An arginine on one of the target's helices is the most distinctive residue of this site: a positive charge beside a patch of leucine, valine and tyrosine. A binder here has to satisfy both the charge and the grease. The target is a DUF5333 domain-containing protein from Pararhodobacter zhoushanensis, and the binder is a nanobody. Everything below is computed, not measured: a structure prediction model supplies the poses, and its scoring of the interface, not an assay, decides how each design ranks.

Target sequence: MSIKHAAFGAVVAATLGIAAPVQATSQEEINATLQADPQIWRDLFSLAVADEIRKNCETIEARTLRATGFVLGLYNEARSRGYSRQEIRAFQTADSTETRMRAEVMAYFAEHGVREGAPDTYCALGLSEIAAGSQAGELLRAR

Starting nanobody: EVQLVESGGGLVQAGGSLRLSCVASGITFLSLIMAWYRQPPGNERDWVATIIGEKIKYADSVKGRFTVSRDNAKNTLYLQMNSLEPEDTATYYCWDFFSDIWGQGTLVTVSS

Predicted complex (target, then binder):
Amino acid sequence: MSIKHAAFGAVVAATLGIAAPVQATSQEEINATLQADPQIWRDLFSLAVADEIRKNCETIEARTLRATGFVLGLYNEARSRGYSRQEIRAFQTADSTETRMRAEVMAYFAEHGVREGAPDTYCALGLSEIAAGSQAGELLRAR
Amino acid sequence: EVQLVESGGGLVQAGGSLRLSCVASGITFLSLIMAWYRQPPGNERDWVATIIGEKIKYADSVKGRFTVSRDNAKNTLYLQMNSLEPEDTATYYCWDFFSDIWGQGTLVTVSS
Repeated sequence: MSIKHAAFGAVVAATLGIAAPVQATSQEEINATLQADPQIWRDLFSLAVADEIRKNCETIEARTLRATGFVLGLYNEARSRGYSRQEIRAFQTADSTETRMRAEVMAYFAEHGVREGAPDTYCALGLSEIAAGSQAGELLRAR
Repeated sequence: EVQLVESGGGLVQAGGSLRLSCVASGITFLSLIMAWYRQPPGNERDWVATIIGEKIKYADSVKGRFTVSRDNAKNTLYLQMNSLEPEDTATYYCWDFFSDIWGQGTLVTVSS
């Protein structure tokens, strides 16, 4: 069984090691890595939560200077990890990234009593985030 | 999915005014860093203005005639164009820094 075991292992290793075309799967792997990164994903999530609150609540606005620094810092963090601008953009616009972010933001809002079409529920969450000093709350202020 | 849609272009006489709008949709990460560019017929795309937070920088060719503003609640960037000249004839594009997305453009034609 040594040839069958070795050939079986080699076939399994070869099939598992087939990463060609690397460029196509490389972007998918970059996307998966960034989606799984706790810091990158948490920062993107915080931006998405803050953005949705300010768009649906007239009494809460972005803290423009702080939010600008946060966005630039997030971009620079991804660059410092060796990703190109094009790779970061492809990650951000990927369907898998958008789908997961939408689902997580919707679940978070539902958990905190936010209802679509009810601005007061967005405002209530926004005030709670600000008061708690969460990452999303640090991007916002009451008017 | 992030999308940018420009509007407000059209035909205007020299000396006239137009206001362009750029509406961002999708997850836009607050859209705090955006720019206007323009592409004259048969030429390269030229920078017009950039907004970074609340600071605005203009190309020399448009200073004093063009004004950028933003409505963060509507996620909309504006370009008010006054004292238009025939050389301002171009397709005008907005651009979002974080997503690196361009709109489809809106055509501005300034007749002499």

Residues are numbered sequentially along each chain. The arginine is Arg89. In the starting model, the binder's Asp100 and Ile101, both in CDR3, pack on it. Phe97 and Phe98, also in CDR3, cover the greasy patch around the target's Leu72 and Tyr75, while CDR1 lies along Leu47, Ala67, Thr68 and Leu72. Each trial changes the baseline, meaning the best design so far, by one or two mutations.

### Trial 1: leucine 30 to phenylalanine

This mutation swaps one greasy side chain in CDR1 for a larger, aromatic one. The variant ranks lower than the starting design, which stays the baseline. Leu30 makes only marginal contact with the target's Leu47, so little is lost directly. The model does not settle on a reliable placement for Phe30, so its contacts can't be read; the extra bulk may simply be hard to accommodate.

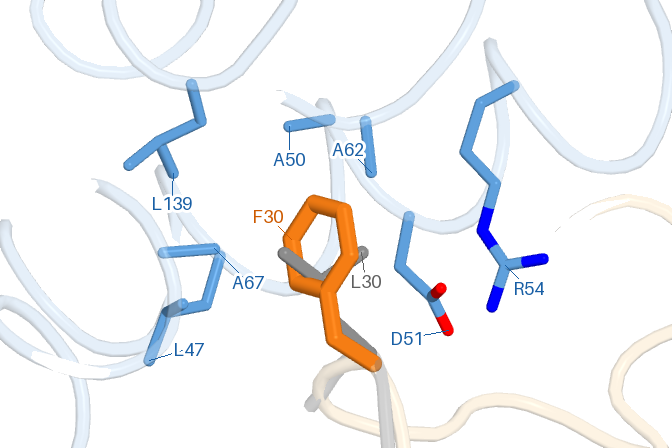
Leucine 30 to phenylalanine, with the old side chain in gray, the new one in orange and target residues, including Leu47, Asp51 and Ala67, in blue. Here and below, any dashes link polar atoms that lie close in one sampled model; the text counts only contacts that most of the models share.

### Trial 2: phenylalanine 97 to glutamate

Here a CDR3 aromatic becomes a negatively charged residue. The modelled interface deteriorates sharply, and the baseline is unchanged. Phe97 rests against the target's Leu72, Tyr75 and Arg85. Glutamate might be expected to suit Arg85, but it offers nothing greasy to Leu72 and Tyr75, which is a likely reason for the drop. The variant's pose is too uncertain to show what Glu97 touches.

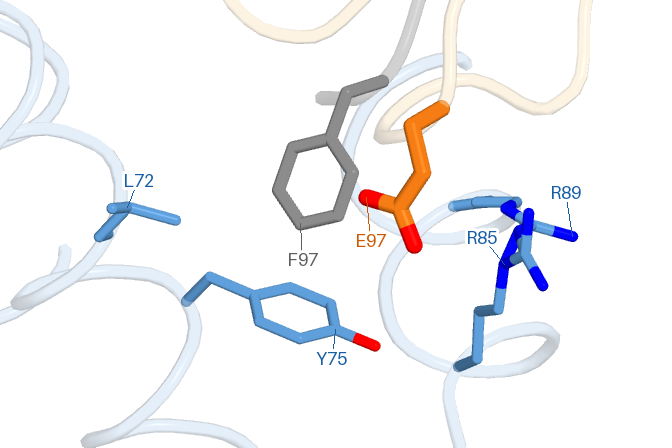
Phenylalanine 97 to glutamate, shown with the target's Leu72, Tyr75, Arg85 and Arg89.

### Trial 3: glycine 26 to leucine

The mutation puts a bulky greasy side chain at the start of CDR1, where there was none. It ranks far lower, so the starting design remains the baseline. Gly26 only grazes the target's Asp51 and Lys55. A large nonpolar side chain is a poor match for two charged neighbors, which may contribute, though without a dependable pose for Leu26 this stays a guess.

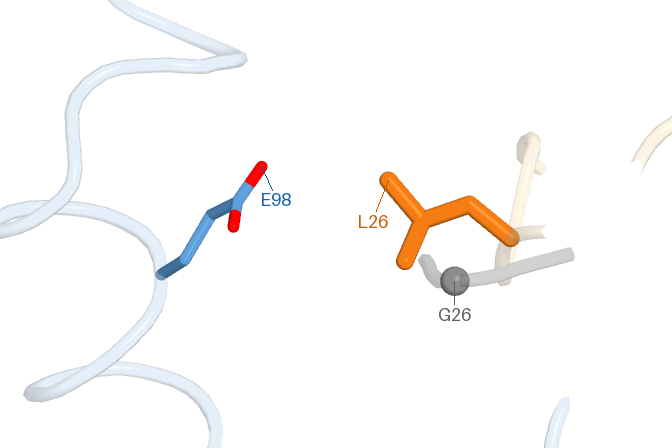
Glycine 26 to leucine, shown with the target's Glu98.

### Trial 4: leucine 30 to phenylalanine, with serine 99 to glycine

The CDR1 mutation from trial 1 returns, paired with the loss of a small polar side chain in CDR3. The predicted effect is negative, and the baseline holds. Ser99 has only light contact with the target's Arg89, Gln92 and Thr93. Phe30 alone also ranks lower against this same baseline, so the glycine at least doesn't rescue it. Neither new residue is placed with confidence, and the contacts say no more.

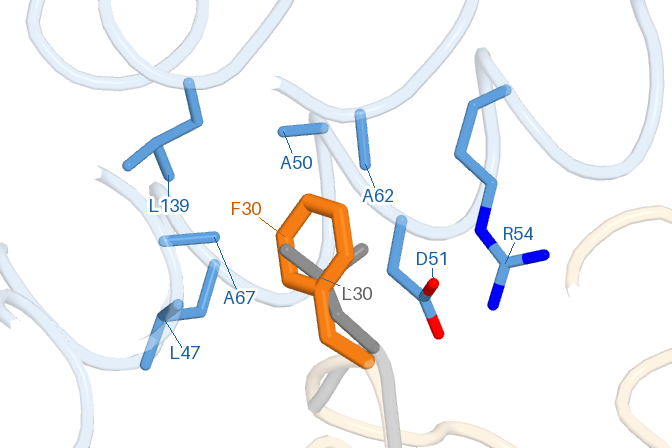
Leucine 30 to phenylalanine from the double mutant, shown with the target's Leu47, Asp51, Arg54 and Ala67.

### Trial 5: phenylalanine 29 to leucine

A flat aromatic in CDR1 gives way to a smaller, branched greasy residue. The variant ranks far higher and becomes the new baseline. Phe29 packs only on the target's Leu47. Leu29 keeps that contact and adds Ala50, Asp51 and Arg54, while its backbone hydrogen-bonds to Asp51. Nearby, Ile27 now packs on Asp51 and Thr28 on Lys55, and in CDR3 Ser99 hydrogen-bonds to Gln92. The smaller side chain probably lets CDR1 settle more closely against this helix.

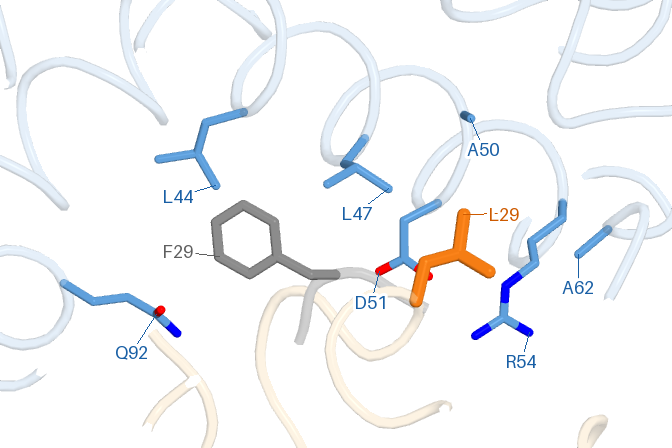
Phenylalanine 29 to leucine, shown with the target's Leu47, Ala50, Asp51 and Arg54.

### Trial 6: leucine 30 to phenylalanine

The same mutation as in trial 1 is now made beside Leu29. It ranks far lower, and the baseline stays put. In this baseline Leu30 has a firmer role, packing on the target's Leu44 and Val71, so there is more to disturb. Phe30 again has no trustworthy placement. Its greater size is a plausible problem, as it was before.

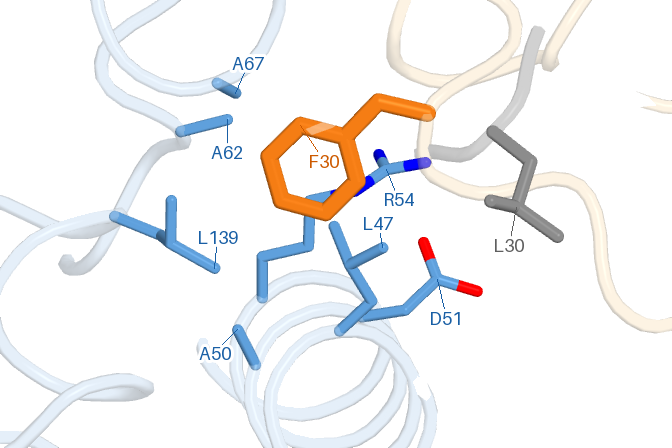
Leucine 30 to phenylalanine, with the variant laid onto the earlier design's pose, beside the target's Leu47, Asp51, Arg54 and Ala67.

### Trial 7: serine 31 to tyrosine, with serine 99 to glycine

One mutation adds a large aromatic to CDR1; the other strips a side chain from CDR3. Together they rank higher, and the pair is carried forward as the baseline. Ser31 has no steady contact with the target, whereas Tyr31 packs on Arg89, a pairing that suits an aromatic ring and a positive charge. Gly99 gives up serine's hydrogen bond to Gln92 and keeps only light contacts.

The whole pose shifts as well. Leu30 gains a backbone hydrogen bond to Arg89 and packs on Gln92, and Ile27 reaches Leu44, while Gly26 and Thr28 let go of Lys55 and Ile33 leaves Thr68. No trial separates the two mutations, so the gain belongs to the pair.

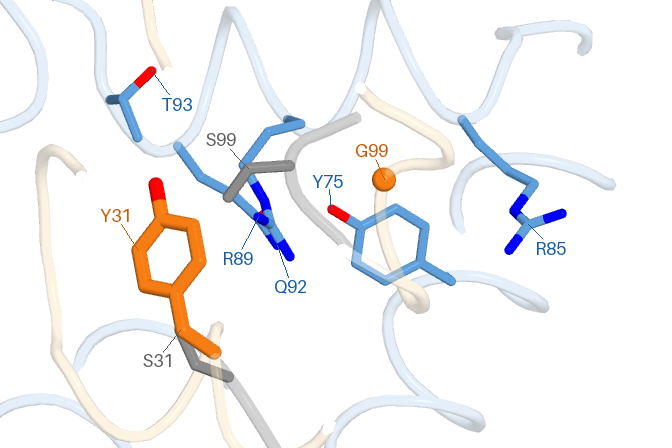
Serine 31 to tyrosine and serine 99 to glycine, shown with the target's Tyr75, Arg85, Arg89 and Gln92.

### Trial 8: threonine 28 to glycine

This mutation removes a CDR1 side chain altogether. The modelled interface improves, and the variant becomes the baseline. Residue 28 holds the target's Asp51 through a backbone hydrogen bond, and glycine keeps it. Around it, Tyr31 adds a hydrogen bond to Arg89, and two framework residues engage: Asn72 packs on Arg54 and Asn75 hydrogen-bonds to Lys55. Threonine's side chain seems dispensable, and its absence may let the loop sit better.

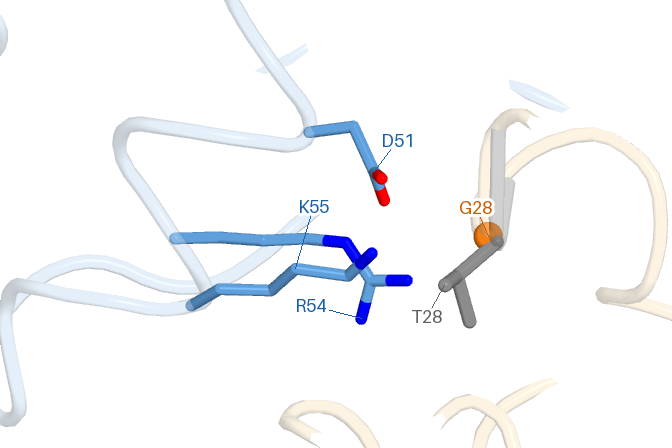
Threonine 28 to glycine, shown with the target's Asp51, Arg54 and Lys55.

### Trial 9: glycine 99 to alanine

A single methyl group is added in CDR3. The ranking barely moves, so the baseline is kept. Gly99 only brushes Tyr75, Arg85, Gln86 and Arg89 on the target; Ala99 packs on Arg89 and makes a backbone hydrogen bond to Gln86. Against that, Asp100 loses its own hydrogen bond to Gln86, and Leu30 loses its packing on Leu47. The gains and losses plausibly cancel.

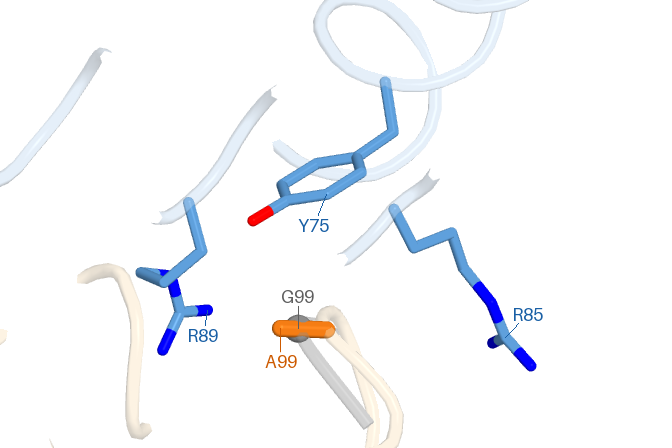
Glycine 99 to alanine, shown with the target's Tyr75, Arg85 and Arg89.

### Trial 10: tyrosine 31 to serine, with phenylalanine 98 to leucine

Both mutations replace an aromatic with something smaller, one in CDR1 and one in CDR3. The pair ranks lower, leaving the baseline as it was. Ser31 still hydrogen-bonds to Arg89 but no longer packs on it. Phe98 covers Thr68, Val71, Leu72 and Tyr75; Leu98 keeps only Val71 and Leu72, though it adds a backbone hydrogen bond to Arg85.

Ser25 picks up contacts with Arg89 and Thr93, while Leu30 loses its backbone bond to Arg89 and its packing on Leu47, and Asn75 loses Lys55. Less aromatic surface is a reasonable explanation, but the two mutations can't be told apart.

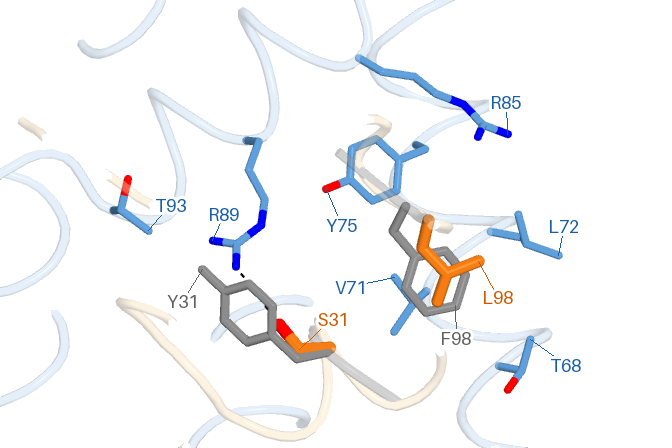
Tyrosine 31 to serine and phenylalanine 98 to leucine, shown with the target's Val71, Leu72, Tyr75 and Arg89.

### Trial 11: leucine 29 to isoleucine

This one moves a branch point and changes little else. The predicted effect is close to neutral, and the baseline stays. Ile29 repeats every contact of Leu29: Leu47, Ala50, Asp51 and Arg54, plus the backbone hydrogen bond to Asp51. Small changes appear around it, with Leu30 trading Leu47 for Val71, Leu32 leaving Ala67 and Asn72 leaving Arg54. Similar size and greasiness probably explain the similar ranking.

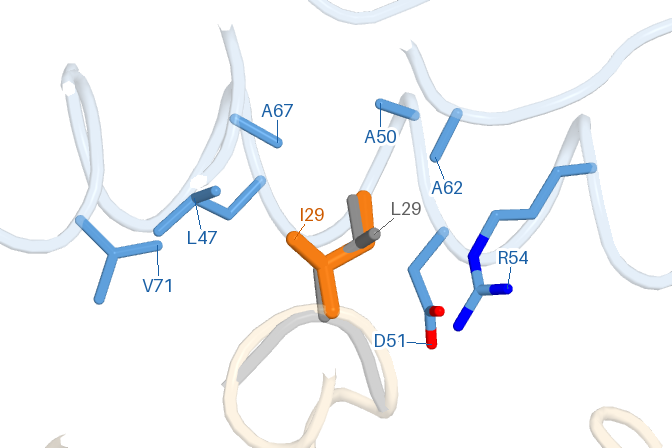
Leucine 29 to isoleucine, shown with the target's Leu47, Ala50, Asp51 and Arg54.

### Trial 12: leucine 29 to valine, with aspartate 96 to lysine

The first mutation trims a greasy CDR1 side chain; the second reverses a charge in CDR3. The pair ranks far lower, and the baseline is retained. Asp96 forms a salt bridge with the target's Arg89, and lysine would set positive against positive. That is a likely contributor, but valine's share is unknown, and the model gives no dependable pose for either residue.

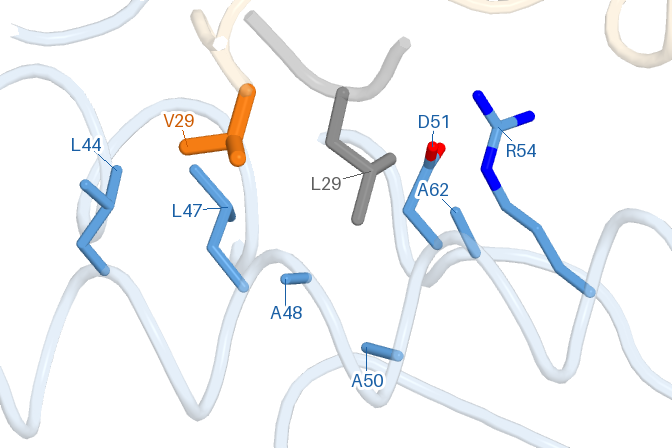
Leucine 29 to valine, with the variant laid onto the earlier design's pose, beside the target's Leu47, Ala50, Asp51 and Arg54.

### Trial 13: glutamate 54 to aspartate

The charge in CDR2 stays, on a shorter side chain. The ranking is essentially unchanged, so the baseline carries on. Glu54 sits near the target's Glu61, a like charge that offers no attraction. Asp54 has no steady contact at all. With so little at stake on either side, a flat result is unsurprising.

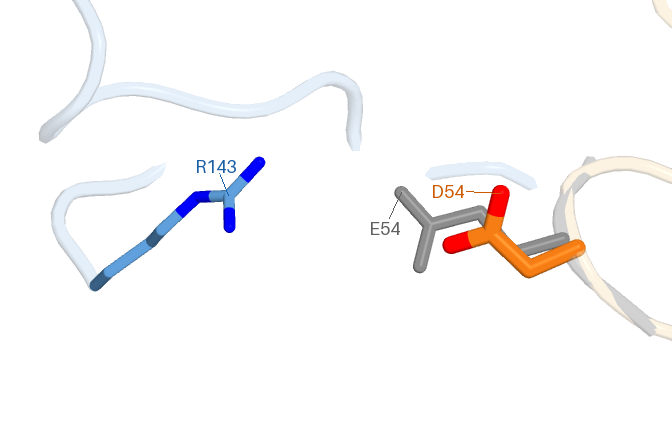
Glutamate 54 to aspartate, shown with the target's Arg143.

### Trial 14: leucine 29 to aspartate

Now the greasy residue at the center of CDR1 becomes a negative one. The modelled interface deteriorates badly, and the baseline is untouched. Asp29 keeps the backbone hydrogen bond to the target's Asp51 but loses all of leucine's packing. The pose shifts: Ile27 comes away from Leu44, Leu47 and Ala48, while Leu30 moves onto Asp51 and Arg54 and Gly26 bonds to Lys55 through its backbone. A negative side chain near Asp51, with no grease for Leu47, is a probable cause.

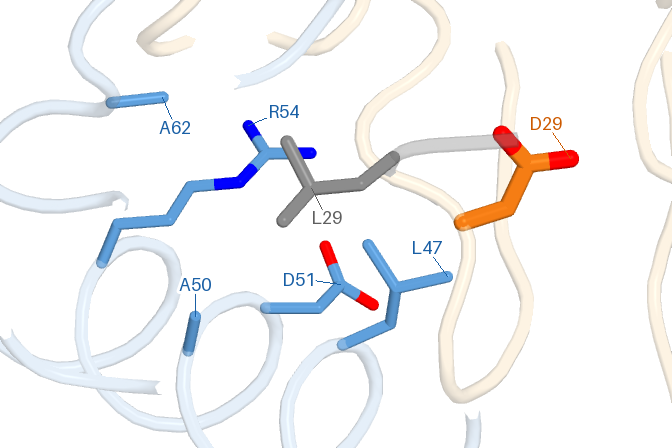
Leucine 29 to aspartate, shown with the target's Leu47, Ala50, Asp51 and Arg54.

### Trial 15: phenylalanine 98 to glutamate, with glycine 99 to glutamate

Two negative charges enter CDR3 side by side. The variant ranks far lower, and the baseline stands. Phe98 packs on the target's Thr68, Val71, Leu72 and Tyr75, a largely greasy surface where a charge has little to gain. Glu99 would lie near Arg85 and Arg89, yet any attraction there doesn't save the pair. Neither glutamate has a reliable pose, and their effects can't be separated.

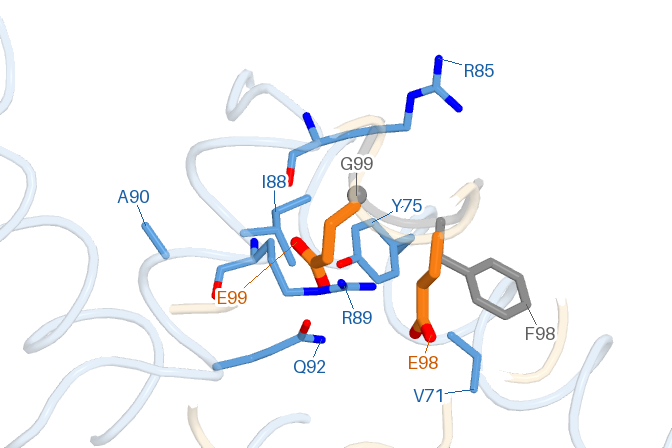
Phenylalanine 98 to glutamate and glycine 99 to glutamate, with the variant laid onto the earlier design's pose, beside the target's Val71, Tyr75, Arg85 and Arg89.

### What this target wants from a binder

The best design is the baseline set in trial 8, which carries glycine 28, leucine 29, tyrosine 31 and glycine 99. It ranks far higher than the starting design.

Final nanobody: EVQLVESGGGLVQAGGSLRLSCVASGIGLLYLIMAWYRQPPGNERDWVATIIGEKIKYADSVKGRFTVSRDNAKNTLYLQMNSLEPEDTATYYCWDFFGDIWGQGTLVTVSS

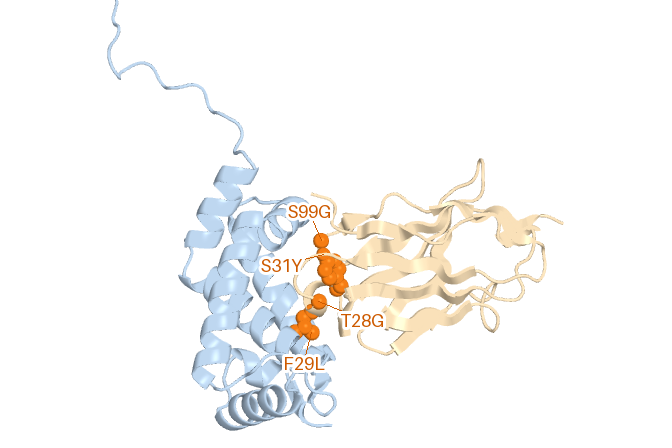
The whole final complex, with the target in pale blue, the binder in pale orange and the side chains that differ from the start as orange spheres.

The predictions favor a greasy, branched side chain at binder position 29, set against the target's Leu47, Ala50, Asp51 and Arg54. Leucine and isoleucine rank alike, phenylalanine ranks far below leucine, and aspartate fails badly; valine was tried only alongside another mutation. Position 30 favors leucine over phenylalanine. Position 28 does well with glycine, since its link to Asp51 runs through the backbone.

In CDR3, an aromatic at 97 is strongly favored over glutamate. Phe98 covers Val71, Leu72 and Tyr75, and both pairs of mutations that replace it rank lower, though neither isolates it. Position 99 tolerates glycine or alanine equally.

Around Arg89, the favored pattern is an aromatic at 31 and a negative charge at 96, with Asp100 forming a salt bridge to neighboring Arg85. The evidence for 31 and 96 comes from paired mutations, so it is suggestive rather than settled. Position 54 seems to matter little.

What the predictions warn against is charge buried in the greasy patch, and bulk where CDR1 runs close to the helix, as at positions 26 and 30.